# Interface edits in a minibinder against a Paenibacillus DUF4304 protein

A loop tyrosine, offering both an aromatic face and a hydroxyl group, marks this site on the DUF4304 domain-containing protein from Paenibacillus. The site also includes polar strand residues, other loops and a helix of mixed acidic and nonpolar character.

Target sequence: MSENILTSSEINQIYKEIIVDVYEALKPLGFRKKGVLNLVRIDGCMYQKMNFQKHTYSPLMTLNVTFRPLFLKNTEDNTLESSKRLCFFESDLHNWYEIQLNYKETSNKIIKLIIDKVLPYYDGLNTSKLVLEKLSELPSYLHQQLILFSALKEHDSEISSRYLDIILQGLHDHKKDVEGINSDVSGFNNGIKYYSDLKLMVDNKNFAEIDLLLLGYEGEFLKKVKKFF

Starting 89-residue minibinder: MSNKELLKVLREFKEEVYERKKEEKSSEHESEDLEEVLILADQIENAIDEGDDDELEEDLLKLANSPFLRKKFKEFFKKLYKFYQKYSK

All complexes were modeled, and the binding outcomes were predicted from them rather than measured. Each candidate was made by editing the incumbent, the best binder design so far, and was compared with it.

## 1. N65Y, P67Q, Q85E

In the starting binder, Asn65 had no steady contact, Pro67 rested against target Gln144, and Gln85 hydrogen-bonded to target Ser183. The candidate was expected to bind about as well and was not kept. Tyr65 reached target Phe188, Gln67 met target Tyr141 and hydrogen-bonded to Gln144, and Glu85 added a bond to the target's Asp184 backbone. These added contacts did not explain the unchanged outcome.

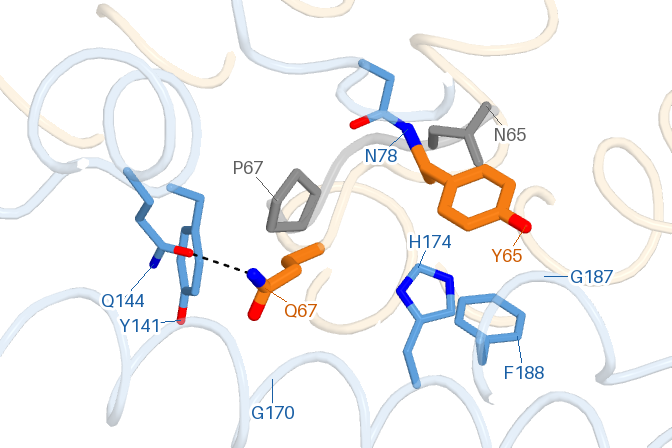
P67Q and N65Y, with old side chains gray, new ones orange, and target residues including Tyr141, Gln144 and Phe188 blue. In every panel, a dashed line is a polar contact in that particular model; only those that persist from model to model count as bonds in the text.

## 2. N46Q, K74F, F77W, Y81F

Binder Asn46 contacted target Phe52 and Gln53. On binder helix 5, Lys74 grazed target Asp177, Phe77 lay against target His174, and Tyr81 against target Val178 and Phe188. Expected to be a stronger binder, this candidate became the incumbent.

Gln46 added hydrogen bonds to target Tyr15 and the Lys54 backbone. Phe74 settled against target Asp177, Trp77 spanned target Asp177, Val178 and Ile181, and Phe81 retained target Val178. Broader aromatic coverage of the target helix probably helped, although no edit was isolated.

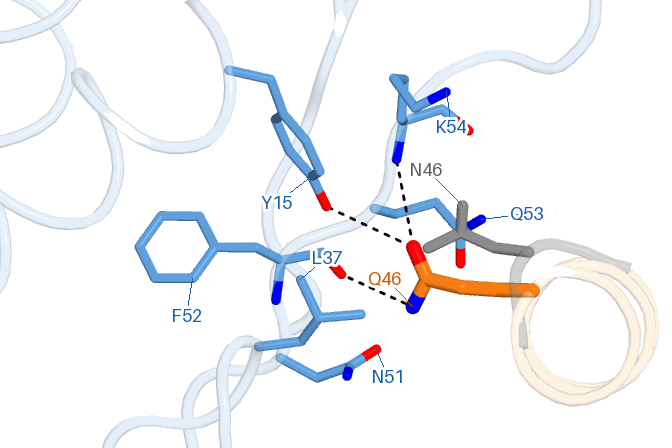
N46Q with target Tyr15, Leu37, Phe52, Gln53 and Lys54.

## 3. N65Y, P67Q, Q85E

The first candidate's edits recurred, with binder Asn65 now touching target His174, Pro67 touching target Tyr141, and Gln85 still bonded to target Ser183. This time a stronger binder was expected, and all three were carried forward.

The new side chains made their earlier contacts, and Gln67 also reached target Gly170. The binder's Ala64 backbone gained a hydrogen bond to target His174. The intervening edits may have seated this region differently, making the same substitutions useful.

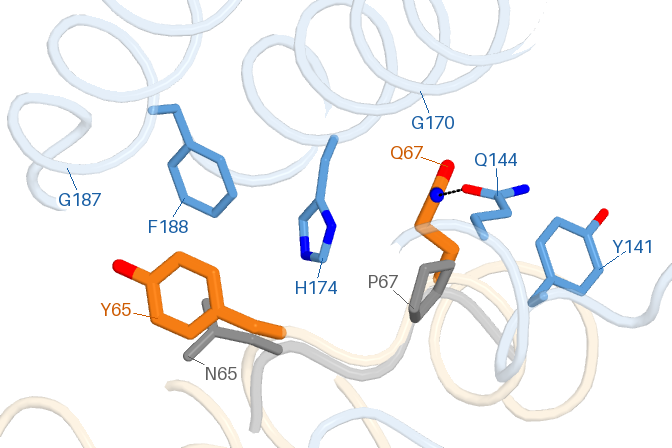
P67Q and N65Y with target Tyr141, Gln144, Gly170, His174 and Phe188.

## 4. D33L, R70M, F74Y

Binder Asp33 hydrogen-bonded to target Ser140 and the backbone of Tyr141 and Leu142. Binder Arg70 formed a salt bridge with target Asp177, which binder Phe74 also touched. The candidate was expected to be a much weaker binder and was discarded.

Leu33 and Met70 stayed in contact but could not supply those polar interactions, and Tyr74 only skimmed the target. Backbone groups and a carboxylate left without partners plausibly accounted for the loss.

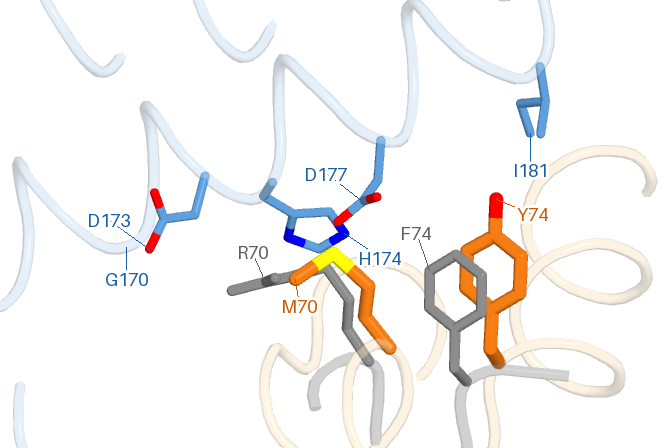
R70M and F74Y with target His174, Asp177 and Ile181.

## 5. I39V, K62R, Y65F, F81R

Binder Ile39 sat against target Asn64 and Ser83 through Arg85, Lys62 against target Asn78, and Tyr65 against target Phe188. Binder Phe81 covered target Val178, Ile181, Ser183 and Phe188. A much weaker binder was expected, so the incumbent stayed.

Arg81 kept only target Ile181, Phe65 shifted to target His174, Val39 lost target Lys84, and Arg62 moved to target Leu80 and Glu81. Placing a charge on a largely nonpolar patch while uncovering target Phe188 was a likely cost.

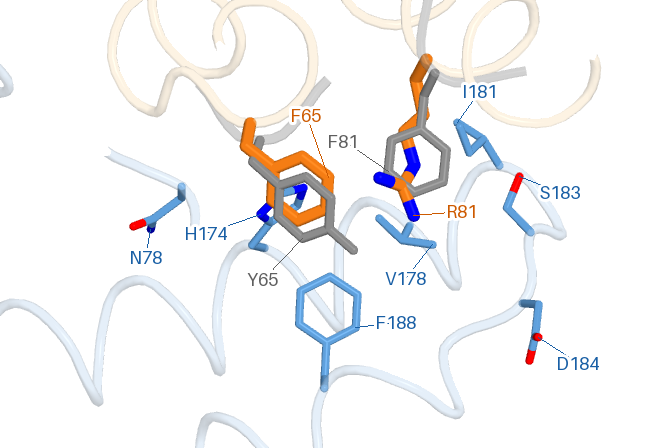
F81R and Y65F with target His174, Val178, Ile181 and Phe188.

## 6. E32N, F74L

Binder Glu32 formed a salt bridge with target Lys84 and a hydrogen bond with target His143, while Phe74 lay on target Asp177. The result, expected to be a weaker binder, was set aside. Neither replacement held a steady contact, suggesting that both lacked reach. Asparagine also had no charge to offer the lysine.

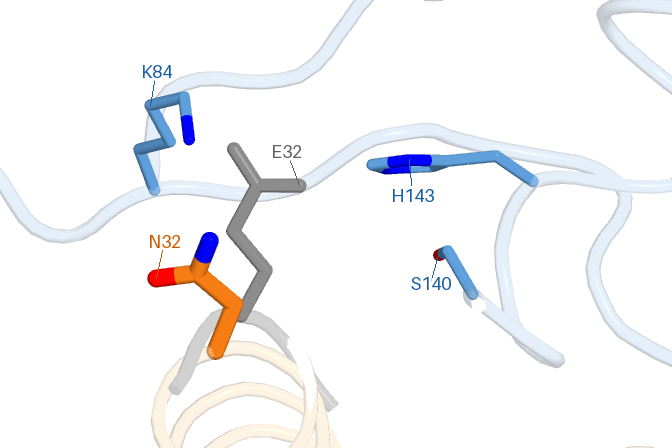
E32N with target Lys84, Ser140 and His143.

## 7. R11M, E35Q, E45L, R70H

Binder Arg11, Glu35 and Glu45 lightly touched target Tyr57, Arg85 and Thr56, respectively, and Arg70 paired with target Asp177. The candidate was expected to be a weaker binder and was dropped.

Met11 and Gln35 gained contacts, while Leu45 remained marginal. His70 preserved the packing on the target helix but exchanged the salt bridge for a hydrogen bond, which may have outweighed those gains.

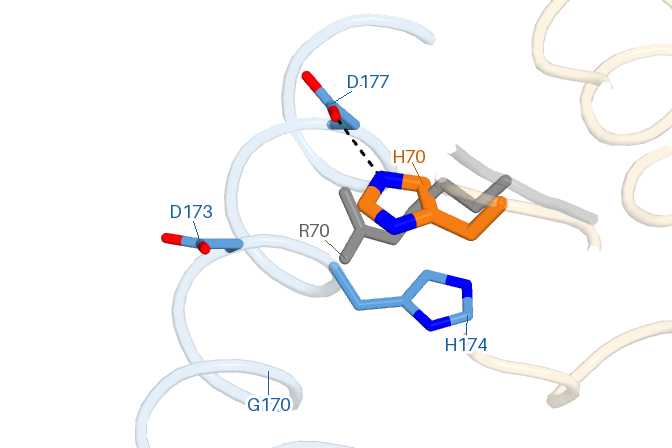
R70H with target Asp173, His174 and Asp177.

## 8. L38F, Q43L, Q67V, F68H

Binder Leu38 grazed target Arg85, and Gln43 hydrogen-bonded to target Asn51. Binder Gln67 and Phe68 both leaned on target Tyr141, with Gln67 also engaging target Gln144 and Gly170. These edits were expected to give a much weaker binder and were not retained.

Val67 had no steady contact and Leu43 lost the hydrogen bond, whereas His68 kept target Tyr141 and Phe38 stayed peripheral. A short, branched valine probably could not replace glutamine's reach and polarity.

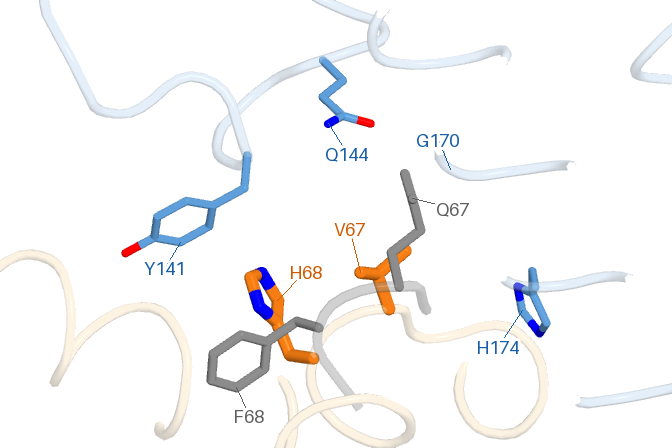
Q67V and F68H with target Tyr141, Gln144 and Gly170.

## 9. Y18R, E36F, Q43L, K62R

Binder Tyr18 had no steady partner, while Glu36 hydrogen-bonded to target Ser83 and touched target Leu142. Binder Gln43 and Lys62 met target Asn51 and Asn78, respectively. Binding was expected to be about equal, and the incumbent remained.

Phe36 kept target Leu142, Arg62 bonded to the target's Asn78 backbone, and Arg18 stayed free. The hydrogen bonds lost at binder positions 36 and 43 were apparently dispensable or compensated, making Q43L a less likely cause of candidate 8's decline.

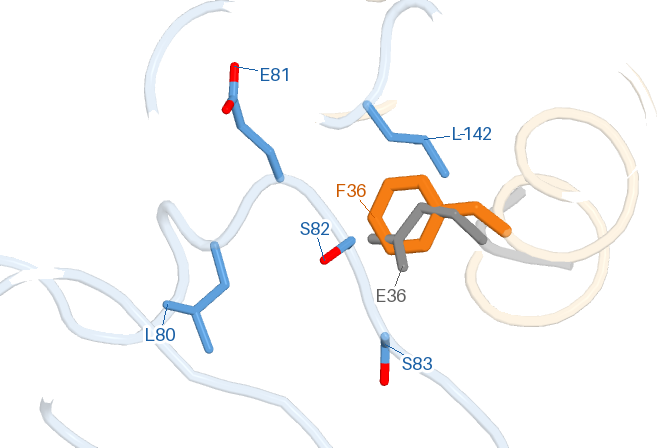
E36F with target Leu80, Ser83 and Leu142.

## 10. L38I, F74L

Binder Leu38 brushed target Arg85, and Phe74 rested on target Asp177. A weaker binder was expected, and neither edit was kept. Ile38 remained marginal, and Leu74 scarcely reached the aspartate. Together with candidate 6, this suggested that the broad phenyl ring mattered, although F74L was never tested alone.

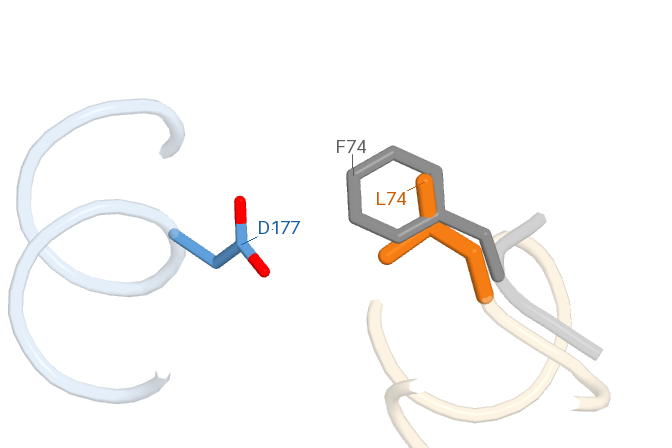
F74L with target Asp177.

## 11. Q67L, K82Y

Binder Gln67 contacted target Tyr141, Gln144 and Gly170, while Lys82 hydrogen-bonded to target Ser183 and the Ile181 backbone. The candidate was expected to be a much weaker binder and was rejected. It could not be placed reliably on the target, so the loss of two hydrogen-bonding side chains remained only a possible explanation.

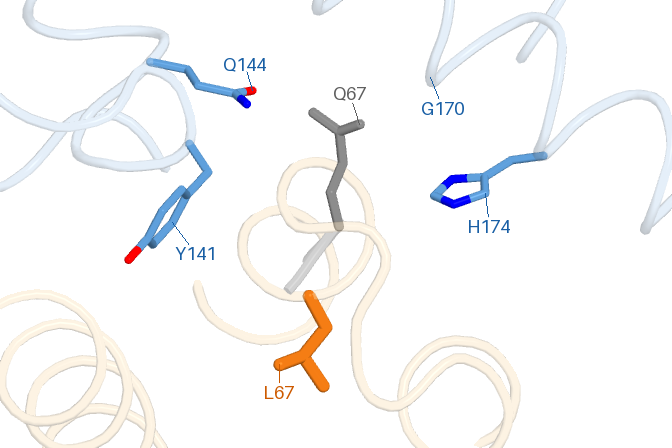
Q67L with target Tyr141, Gln144, Gly170 and His174.

## 12. R11K, E32I, Q46A, E85D

Binder Arg11 grazed target Tyr57, Glu32 engaged target Lys84 and His143, Gln46 touched target Gln53, and Glu85 hydrogen-bonded to target Ser183 and the Asp184 backbone. Expected to be a much weaker binder, the candidate was discarded.

Lys11 settled against target Tyr57, but Ile32 disengaged, and Ala46 and Asp85 made only glancing contact. Lost polar interactions probably contributed. Aspartate preserved the charge at binder position 85 but appeared too short for its partners.

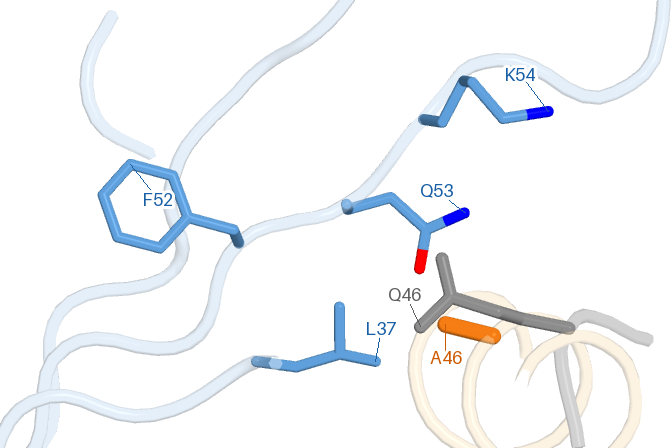
Q46A with target Leu37, Phe52, Gln53 and Lys54.

## 13. H29L, F81M

Binder His29 lay along target Leu138, Pro139 and Ser140, and Phe81 covered the patch around target Val178. The pair was expected to yield a weaker binder and was not adopted. Leu29 lost target Ser140, and Met81 lost target Ser183 and Phe188. The rings seemed to cover these surfaces better than their aliphatic replacements.

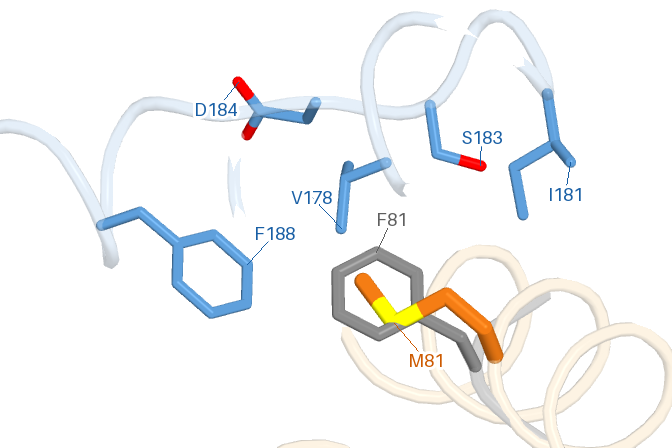
F81M with target Val178, Ile181, Ser183 and Phe188.

## 14. I39W, K82L

Binder Ile39 nestled among target Asn64, Ser83, Lys84 and Arg85, while Lys82 bonded to target Ile181 and Ser183. A much weaker binder was expected, leaving the incumbent in place. Trp39 touched only target Ser83, perhaps because it was too bulky to fit. Leu82 stayed against target Ile181 but lost the hydrogen bonds.

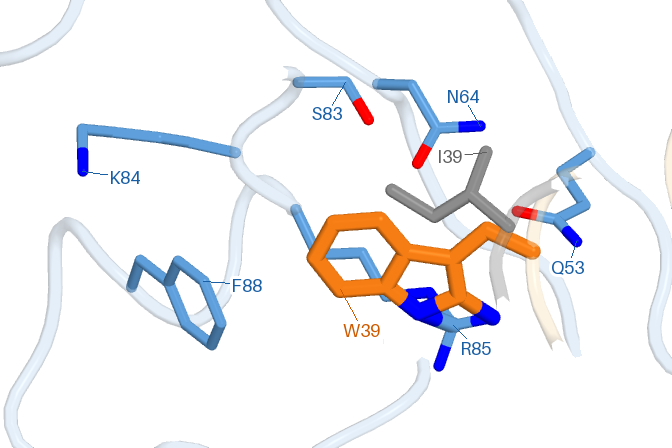
I39W with target Asn64, Ser83, Lys84 and Arg85.

## 15. L38W, I39D, E58L, F68L

Binder Leu38 skimmed target Arg85, beside the site occupied by binder Ile39. Glu58 touched target Asn78, close to the like-charged target Glu76, and Phe68 met target Tyr141. This candidate was expected to be a much weaker binder and was dropped.

No dependable arrangement of the complex emerged, so new contacts were unknown. Burying a carboxylate in place of Ile39 may have been costly, but the other edits could also have contributed.

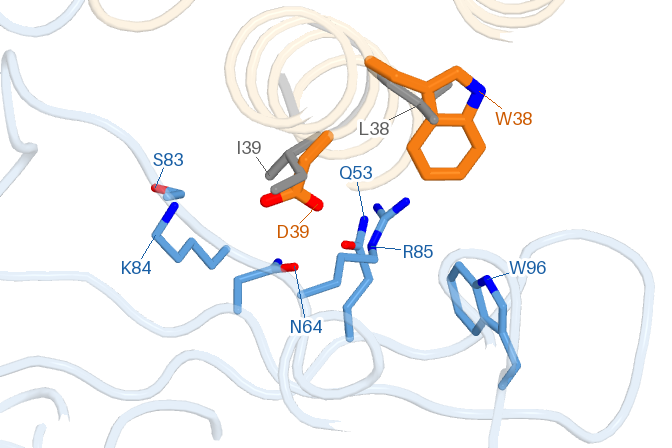
I39D and L38W overlaid on the incumbent's pose, with target Asn64, Ser83, Arg85 and Trp96.

## 16. Q46M, F68N

Binder Gln46 lay against target Gln53, and Phe68 against target Tyr141. The edits were expected to make a much weaker binder and were rejected. Met46 shifted to target Leu37, Asn68 had no steady contact, and neighboring Gln67 also lost target Tyr141. Removing the aromatic partner may have loosened the hold on that whole loop.

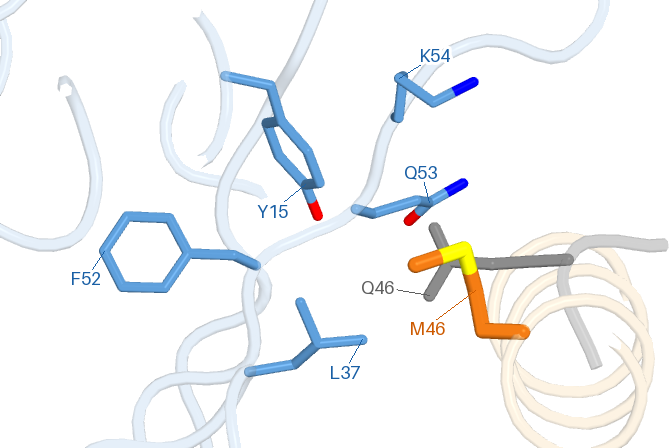
Q46M with target Tyr15, Leu37 and Gln53.

## 17. K21L, E36Y

Binder Lys21 had no steady contact, while Glu36 bonded to target Ser83 and touched target Leu142. The candidate was expected to be a stronger binder and became the incumbent.

Tyr36 lay across target Leu80 and Leu142, and Leu21 just reached target Leu93. Bridging two leucines with a ring plausibly repaid the lost hydrogen bonds. However, E36Y was not isolated, and candidate 9, with phenylalanine there among other edits, had shown no gain.

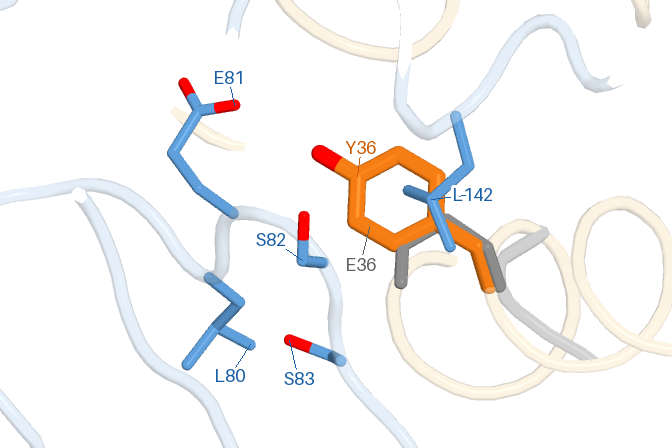
E36Y with target Leu80, Ser83 and Leu142.

## The resulting design and the target's preferences

Candidate 17 was the overall best, carrying K21L, E36Y, N46Q, N65Y, P67Q, K74F, F77W, Y81F and Q85E. Its interface was modeled with confidence, and it was expected to be a much stronger binder than the starting design.

Final sequence: MSNKELLKVLREFKEEVYERLKEEKSSEHESEDLEYVLILADQIEQAIDEGDDDELEEDLLKLAYSQFLRKKFFEFWKKLFKFYEKYSK

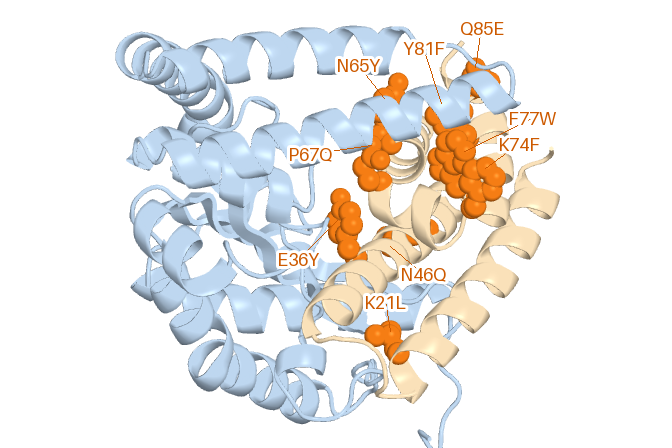
The final complex, with the target pale blue, the binder pale orange and side chains that differ from the start as orange spheres.

Because edits came in groups, preferences at single positions remained inferences. The predictions favored aromatic binder residues: Phe74, Trp77 and Phe81 along the target helix bearing Asp177, Val178 and Ile181, Tyr65 on target Phe188, Phe68 on target Tyr141, and Tyr36 across two target leucines. A medium-sized, nonpolar Ile39 suited the site beside target Ser83.

They also favored polar side chains matched in charge and length: Glu32 for target Lys84, Asp33 for the target's Ser140 loop, Gln67 near target Gly170, Arg70 for target Asp177, and Lys82 and Glu85 for target Ser183. The changes to avoid, by these predictions, were shortening those polar residues or making them nonpolar, placing bulk or charge at binder position 39, and removing the rings at binder positions 68, 74 and 81.